A patch of leucine, valine and methionine side chains, ringed by tyrosines and charged groups, forms the surface that our binder covers. It belongs to the target, a group-specific protein from Bacillus, and a 73-residue minibinder lays two helices across it.

Target sequence: MNKYVVVVYLRYDDWEIINVEANSKLHASIKAVNEVMGYEVYKENNIIFESIEELNDVVGSLGLLRVGEVLIRE

Starting binder: SEEILEAIRQAHLKEHFANVPDALPILVKFAKKKNGVEELSPEEIENLRSFAEFLIEKFVERRMEKLKARLAQ

The predicted pose of the binder on its target:
Amino acid sequence: MNKYVVVVYLRYDDWEIINVEANSKLHASIKAVNEVMGYEVYKENNIIFESIEELNDVVGSLGLLRVGEVLIRE
Amino acid sequence: SEEILEAIRQAHLKEHFANVPDALPILVKFAKKKNGVEELSPEEIENLRSFAEFLIEKFVERRMEKLKARLAQ
């Protein structure tokens, strides 16, 4: 597991910076989205994302958020 | 007040619900790919619409929690 910093962009130039431990940038991004949503929305529906692009297509299409930078902090 | 907070919540819901018609084709494309099918039934499409609305409601609920916490400081 590595420590990641994930920047999640919201509407109107708002953002959140989320620190998570994860096994990959994709795993970190999913954890960050769940934290911003306050709910593990994809676990209940058995949705498996294969890339950050897929994740952003789903959550971004609704105008909710977009995962931006994902940086390893070690 | 409770009245002002409810008005803010409804404004957020209205804003994001307006995105659903444009989002739905994207969600359908995603669902077709994940299910390995060429077409979704009308029921499956309606389930995606309900899922989209559920996500919006959860997102707005979280934003309202953060707003209430900020006002309580």

The binder's first helix runs from target R11 and Y12, past L62 and V58, to the acidic D57, E54 and E50. Its second helix returns over target Y42, V41 and M37 toward E16. Every structure and outcome here comes from computer prediction, and none has been tested at the bench. Each step mutates the incumbent, the best design so far.

Problem: Answer with up, down, or flat: how does L48H affect predicted binding?

Solution: Flat. Neither leucine nor histidine at this second-helix position keeps a steady hold on the target, which probably explains the indifference. The starting design remains the incumbent.

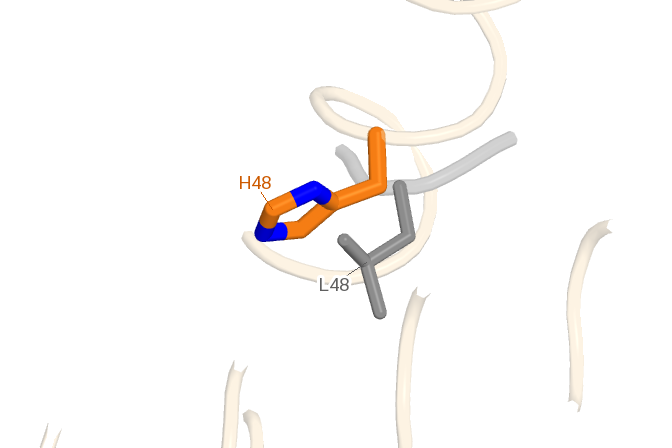
L48H, with the old side chain gray and the new one orange; target residues, blue in close-ups, are too distant to appear here. Throughout, dashed lines are the polar contacts of just the one model drawn; the text counts only contacts that most of the models share.

Problem: Relative to the incumbent, would N19Y, L27F, I56L and R62K together be expected to raise or lower binding?

Solution: Lower it, most likely, so we discard them. Binder Y19 reaches target R11 and G63 but gives up asparagine's hydrogen bond to the L62 backbone. Binder F27 and L56 add packing around target L62, while K62 keeps arginine's partners. The extra bulk may not repay the lost bond, though no single mutation can be blamed.

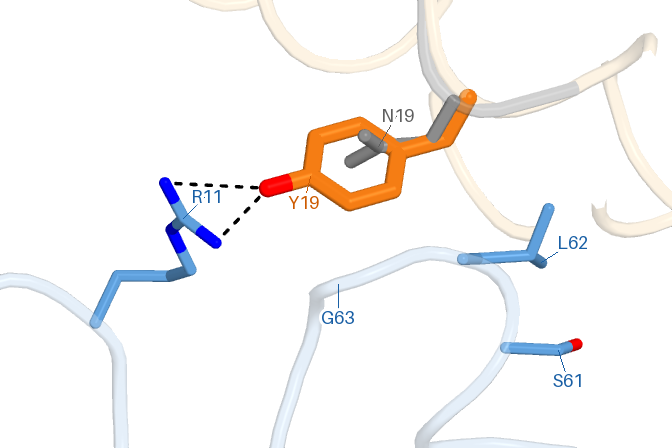
N19Y beside target R11, S61, L62 and G63.

Problem: Summarise the predicted consequence of combining F30Y, K34R, L48H and R62K.

Solution: Enhanced binding is predicted, and all four enter the incumbent. On the first helix, Y30 keeps an aromatic ring against target E54 and adds a hydrogen bond to D57. Binder R34 preserves the links to target I48 and E54, K62 rests on target M37, and H48 has no lasting partner. A hydroxyl plausibly suits this acidic edge, but the step does not isolate it.

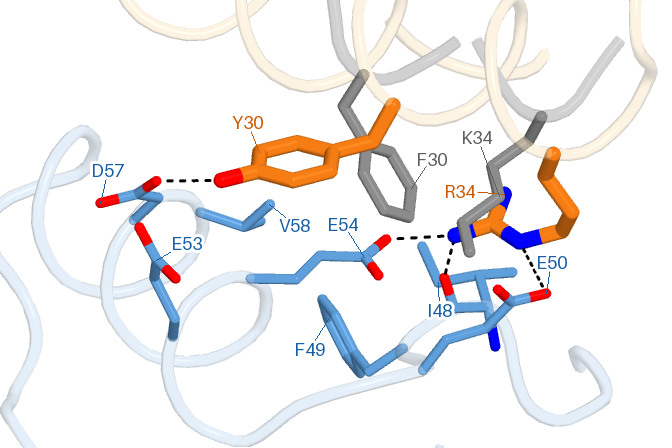
F30Y and K34R with target I48, E50, E54 and D57.

Problem: Is modelled binding lower or higher after Y30R and F59Y?

Solution: Much lower in the model, and the incumbent stands. The binder cannot be placed reliably, leaving no new contacts to read. Beforehand, its Y30 bonds to target D57 and its F59 lies among target L10, M37 and L64. Burying a hydroxyl in that greasy site could be costly, as could losing the ring at position 30.

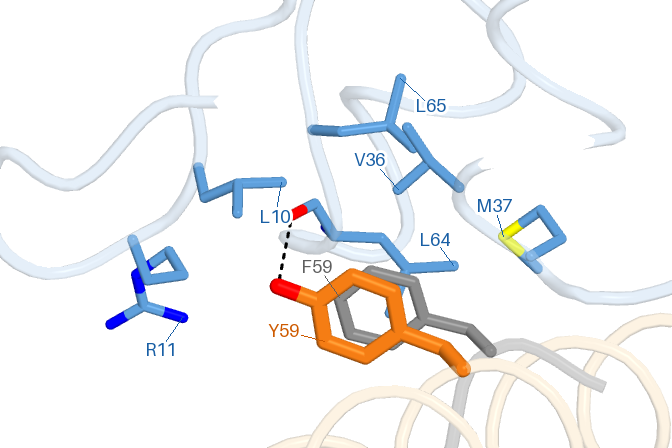
F59Y near target L10, R11, M37 and L64.

Problem: Determine whether the variant with H16L and I56V retains, exceeds, or falls short of the incumbent's computed binding.

Solution: It exceeds it, by prediction, and both mutations carry forward. Binder L16 loses histidine's hydrogen bond to the target L62 backbone and leans on R11 and L64. The smaller V56 only grazes target L62 and L64. Leucine may better match this nonpolar surface, or valine may relieve crowding; we cannot separate the two.

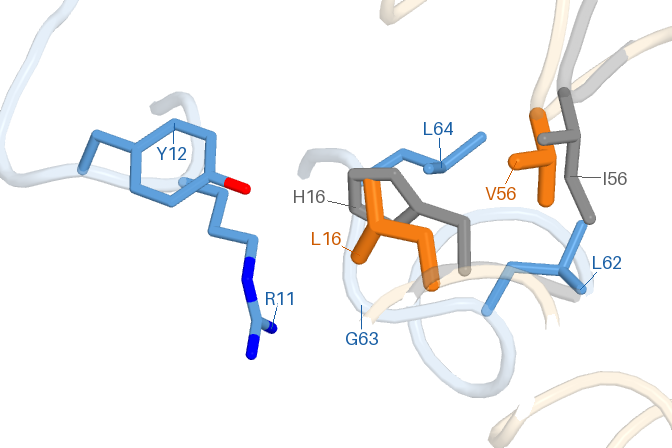
H16L and I56V with target R11, Y12, L62, G63 and L64.

Problem: Suppose we consider H12M for the binder. Is it worth it?

Solution: Probably, yes. A gain in binding is predicted, and M12 joins the incumbent. This first-helix residue stays against target Y12, although histidine's hydrogen bond disappears. A flexible, sulfur-containing chain may fit the aromatic ring better. Farther along, binder K29 gains a salt bridge to target D57 while R34 loses one to target E54, so the effect need not be local.

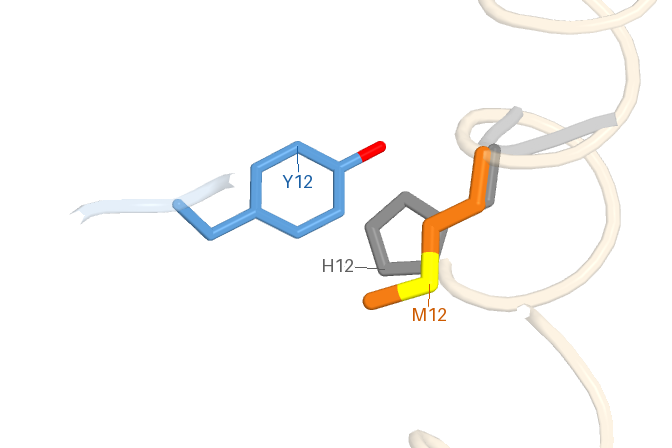
H12M next to target Y12.

Problem: Up, down, or flat: where does F59L send predicted binding?

Solution: Far down, so phenylalanine stays. From the second helix, F59 spans target R11, M37 and L64, whereas leucine reaches only the last two. Binder L16 also slips off target L64. Since both side chains are hydrophobic, this lone mutation suggests that the ring's size and shape matter.

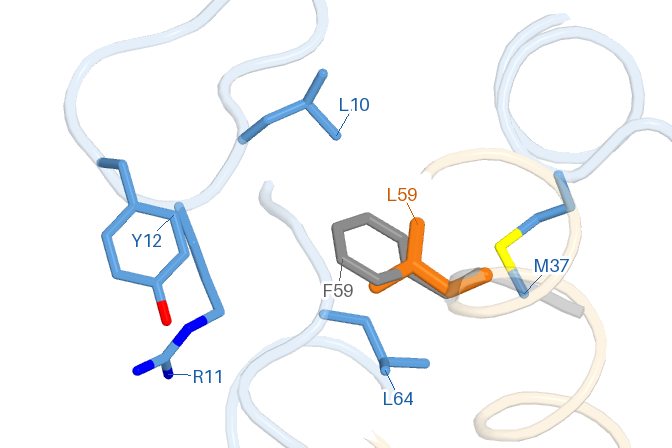
F59L among target L10, R11, Y12, M37 and L64.

Problem: Would M12W, A31F, K33R and K62H be expected to raise or lower binding relative to the incumbent?

Solution: Lower it sharply, most likely, and none is kept. Binder W12 still meets target Y12, and F31 hardly reaches target I48. Binder R33 adds a salt bridge to target E50. Binder H62 bonds to the target V36 backbone as R63 loses that same bond, and the bridge from binder K29 to target D57 breaks. These exchanges do not clearly explain so large a fall.

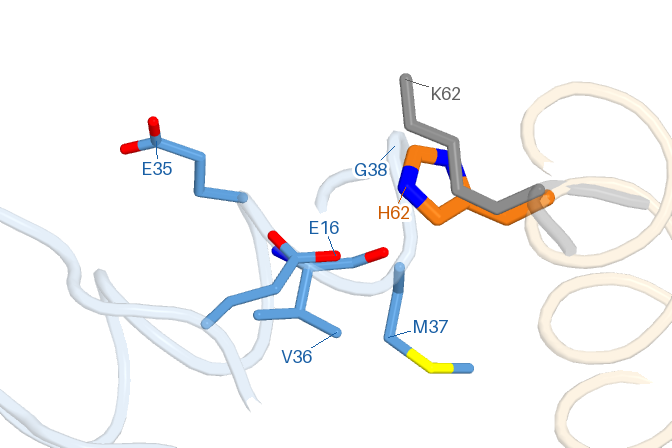
K62H with target E16, V36, M37 and G38.

Problem: Sum up what R34T with R63A is expected to do to binding.

Solution: Reduced binding is expected, so the incumbent holds. Binder T34 settles against target I47 and I48, bonding to the latter's backbone. Alanine at 63, however, cannot replace arginine's salt bridge to target E16 or its hydrogen bond to the V36 backbone. That loss seems the likelier cause, though neither mutation is tested alone.

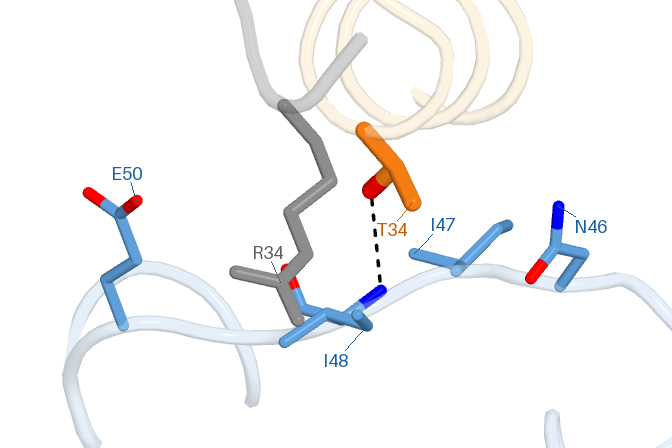
R34T beside target N46, I47, I48 and E50.

Problem: After Y30I, is computed binding lower or higher?

Solution: Lower, as computed, and we keep tyrosine. Its ring covers target I48, E54, D57 and V58, and its hydroxyl bonds to D57. Isoleucine touches just target I47 and E54, and binder K29 loses its bridge to D57. This edge appears to reward a broad ring with a polar tip.

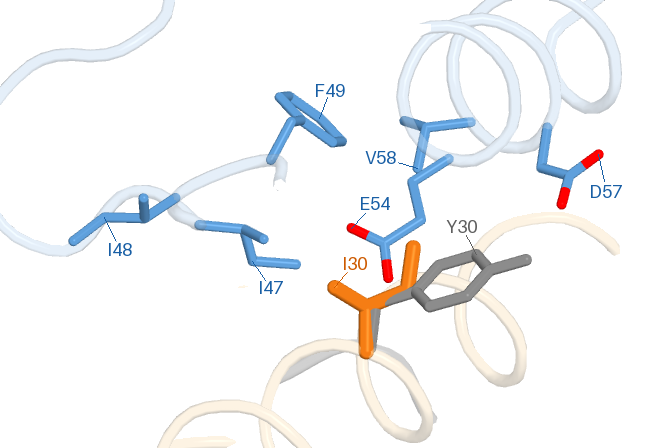
Y30I with target I47, I48, E54, D57 and V58.

Problem: Does a variant carrying E15N, V20L, K62M and R63E retain, exceed, or fall short of the incumbent's predicted binding?

Solution: It is predicted to fall far short and is dropped. Binder N15 loses glutamate's salt bridge to target R11 and hydrogen bond to Y12. Binder L20 gains contact with target L62, while M62 shifts from target M37 and G38 to V36. R63E removes a bridge to target E16 and puts a like charge nearby. Broken charge pairing is a reasonable suspect.

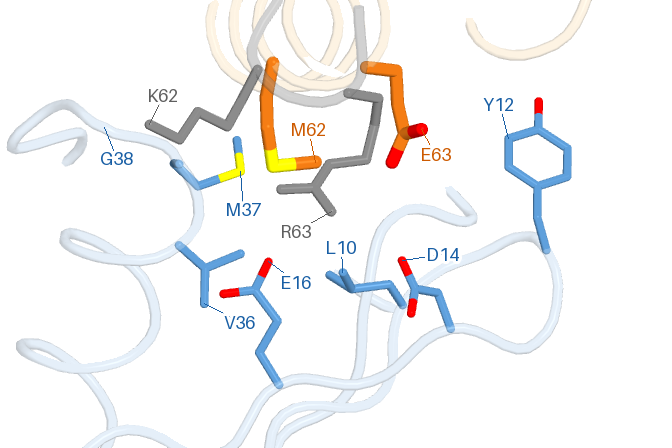
K62M and R63E near target Y12, E16, V36 and M37.

Problem: What about V56W: is it worth making?

Solution: Probably not; binding is predicted to fall steeply, and valine stays. Tryptophan presses on target L62 and L64, which valine merely brushes, and bonds to the L62 backbone. Meanwhile, binder N19 and A23 lose their packing on target L62, and L27 leaves target V58. The large second-helix ring seems to pry the first helix away.

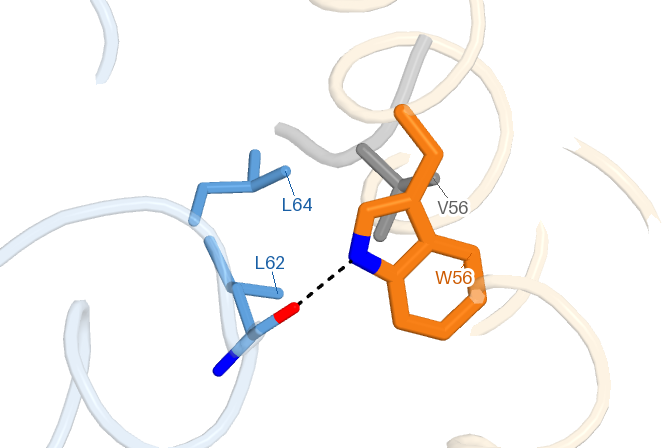
V56W alongside target L62 and L64.

Problem: Answer up, down, or flat: how do L16E and F51L affect modelled binding?

Solution: Down, by a wide margin, and the incumbent is unchanged. Binder L16 normally lies on target G63 and L64, and F51 on target V41 and Y42. No trustworthy arrangement emerges for the variant, so we can only infer a penalty for placing charge on a nonpolar surface, shrinking an aromatic contact, or both.

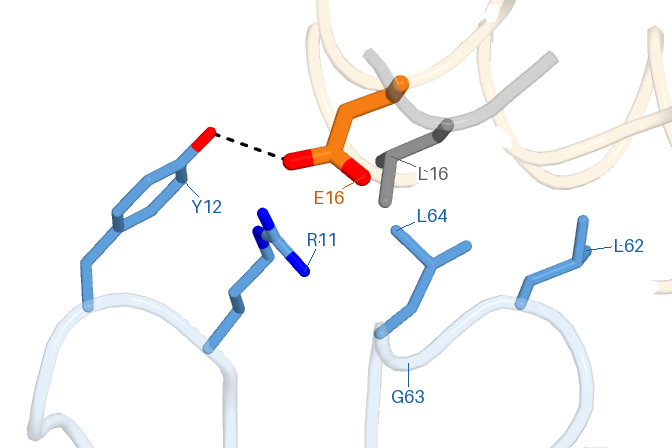
L16E near target R11, Y12, G63 and L64.

Problem: Should we expect K58F with K66Y to raise or lower binding?

Solution: Lower it greatly, most likely, so both second-helix lysines stay. Binder K58 lies along target Y39 and V41, but phenylalanine keeps only Y39. Binder K66 pairs with target E16, whereas tyrosine finds no stable partner. Removing positive charge near an acidic residue may account for part of the drop.

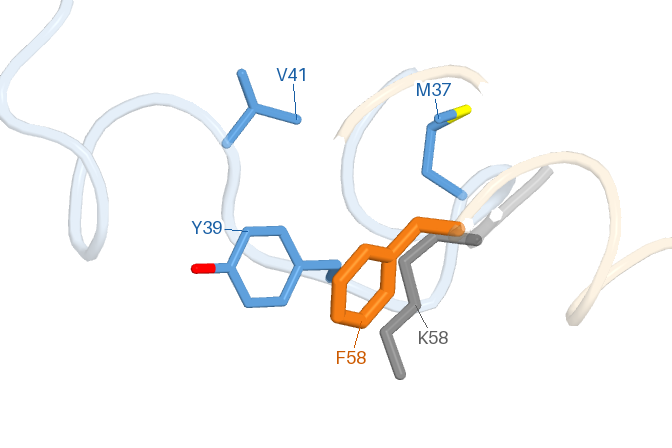
K58F with target M37, Y39 and V41.

Problem: Summarise the predicted binding consequence of K62Y.

Solution: Greatly reduced binding is predicted, and lysine remains. Tyrosine bonds to target E16 and leans on V36, but abandons M37 and G38. Distant contacts from binder I26, K29 and Y30 also vanish. The ring may shift how the whole binder sits, at a price its new hydrogen bond cannot cover.

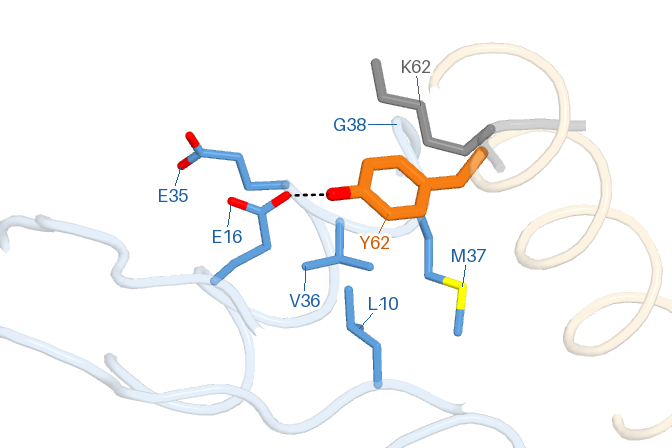
K62Y beside target E16, V36, M37 and G38.

Problem: Is binding expected to be lower or higher after H48I and R63L?

Solution: Much lower, we expect, and neither is adopted. Binder position 48 has little contact before or after. Binder L63 finds target Y12 but forfeits arginine's links to E16 and the V36 backbone. Given the neutral L48H step, the missing arginine is the more plausible explanation.

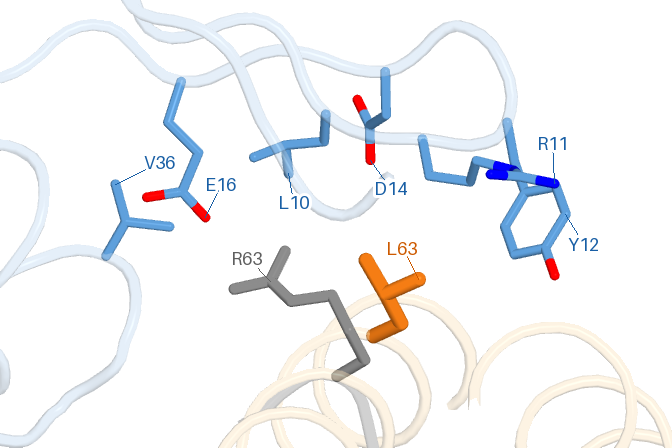
R63L with target Y12, D14, E16 and V36.

Problem: Decide whether I4A, M12L, Y30I and R63F together retain, exceed, or fall short of the incumbent's modelled binding.

Solution: They fall far short in the model and are set aside. Binder position 4 stays clear of the target, and L12 only skims target Y12, where methionine sits firmly. Binder I30 loses the bond to target D57, and F63 trades arginine's polar links for contact with target Y12. Y30I is unfavorable alone, and the other losses probably compound it.

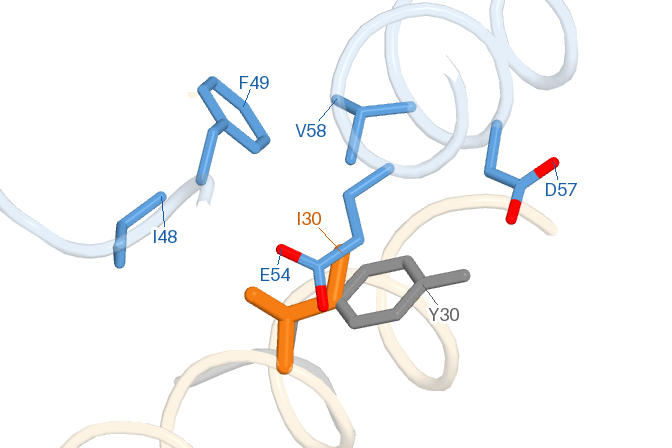
Y30I near target I48, F49, E54, D57 and V58.

The best design is therefore the incumbent from the sixth step, carrying H12M, H16L, F30Y, K34R, L48H, I56V and R62K. It is predicted to bind far better than the start, with a confidently modelled interface.

Final binder: SEEILEAIRQAMLKELFANVPDALPILVKYAKKRNGVEELSPEEIENHRSFAEFLVEKFVEKRMEKLKARLAQ

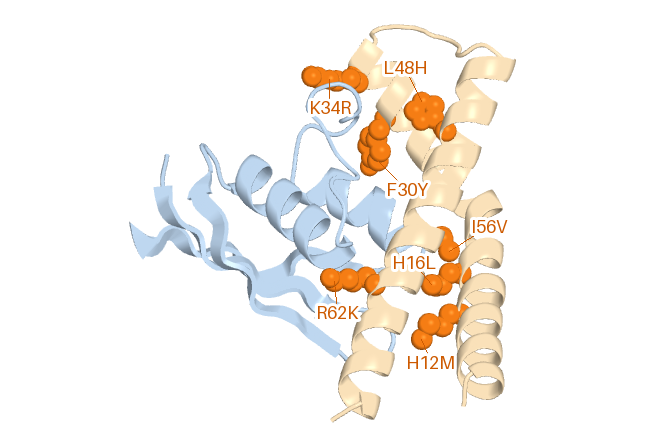
The final complex, with the target pale blue, the binder pale orange and side chains that differ from the start as orange spheres.

What, then, does this target want? At the center, the predictions favor nonpolar side chains of fitting size: binder L16 on target L64, A23, A52 and L55 around target L62, and L27 on target V58, with a small valine at 56. They favor the full ring of binder F59 against target R11, M37 and L64, methionine at 12 against target Y12, and tyrosine at 30 bonding to target D57. Binder F51, F54 and K58 cover the target loop from Y39 to Y42.

At the rim, the predictions favor complementary charges, though the evidence comes from contacts and combined mutations. Binder E15 faces target R11, K29 and K33 face target D57 and E54, and R63 and K66 face target E16. Every variant that replaces R63 fares worse.

The predictions argue against tryptophan at binder position 56, tyrosine at 62, leucine at 59 and isoleucine at 30, and, less directly, against polar groups in the greasy center. A new contact deserves to be judged alongside the contacts it displaces.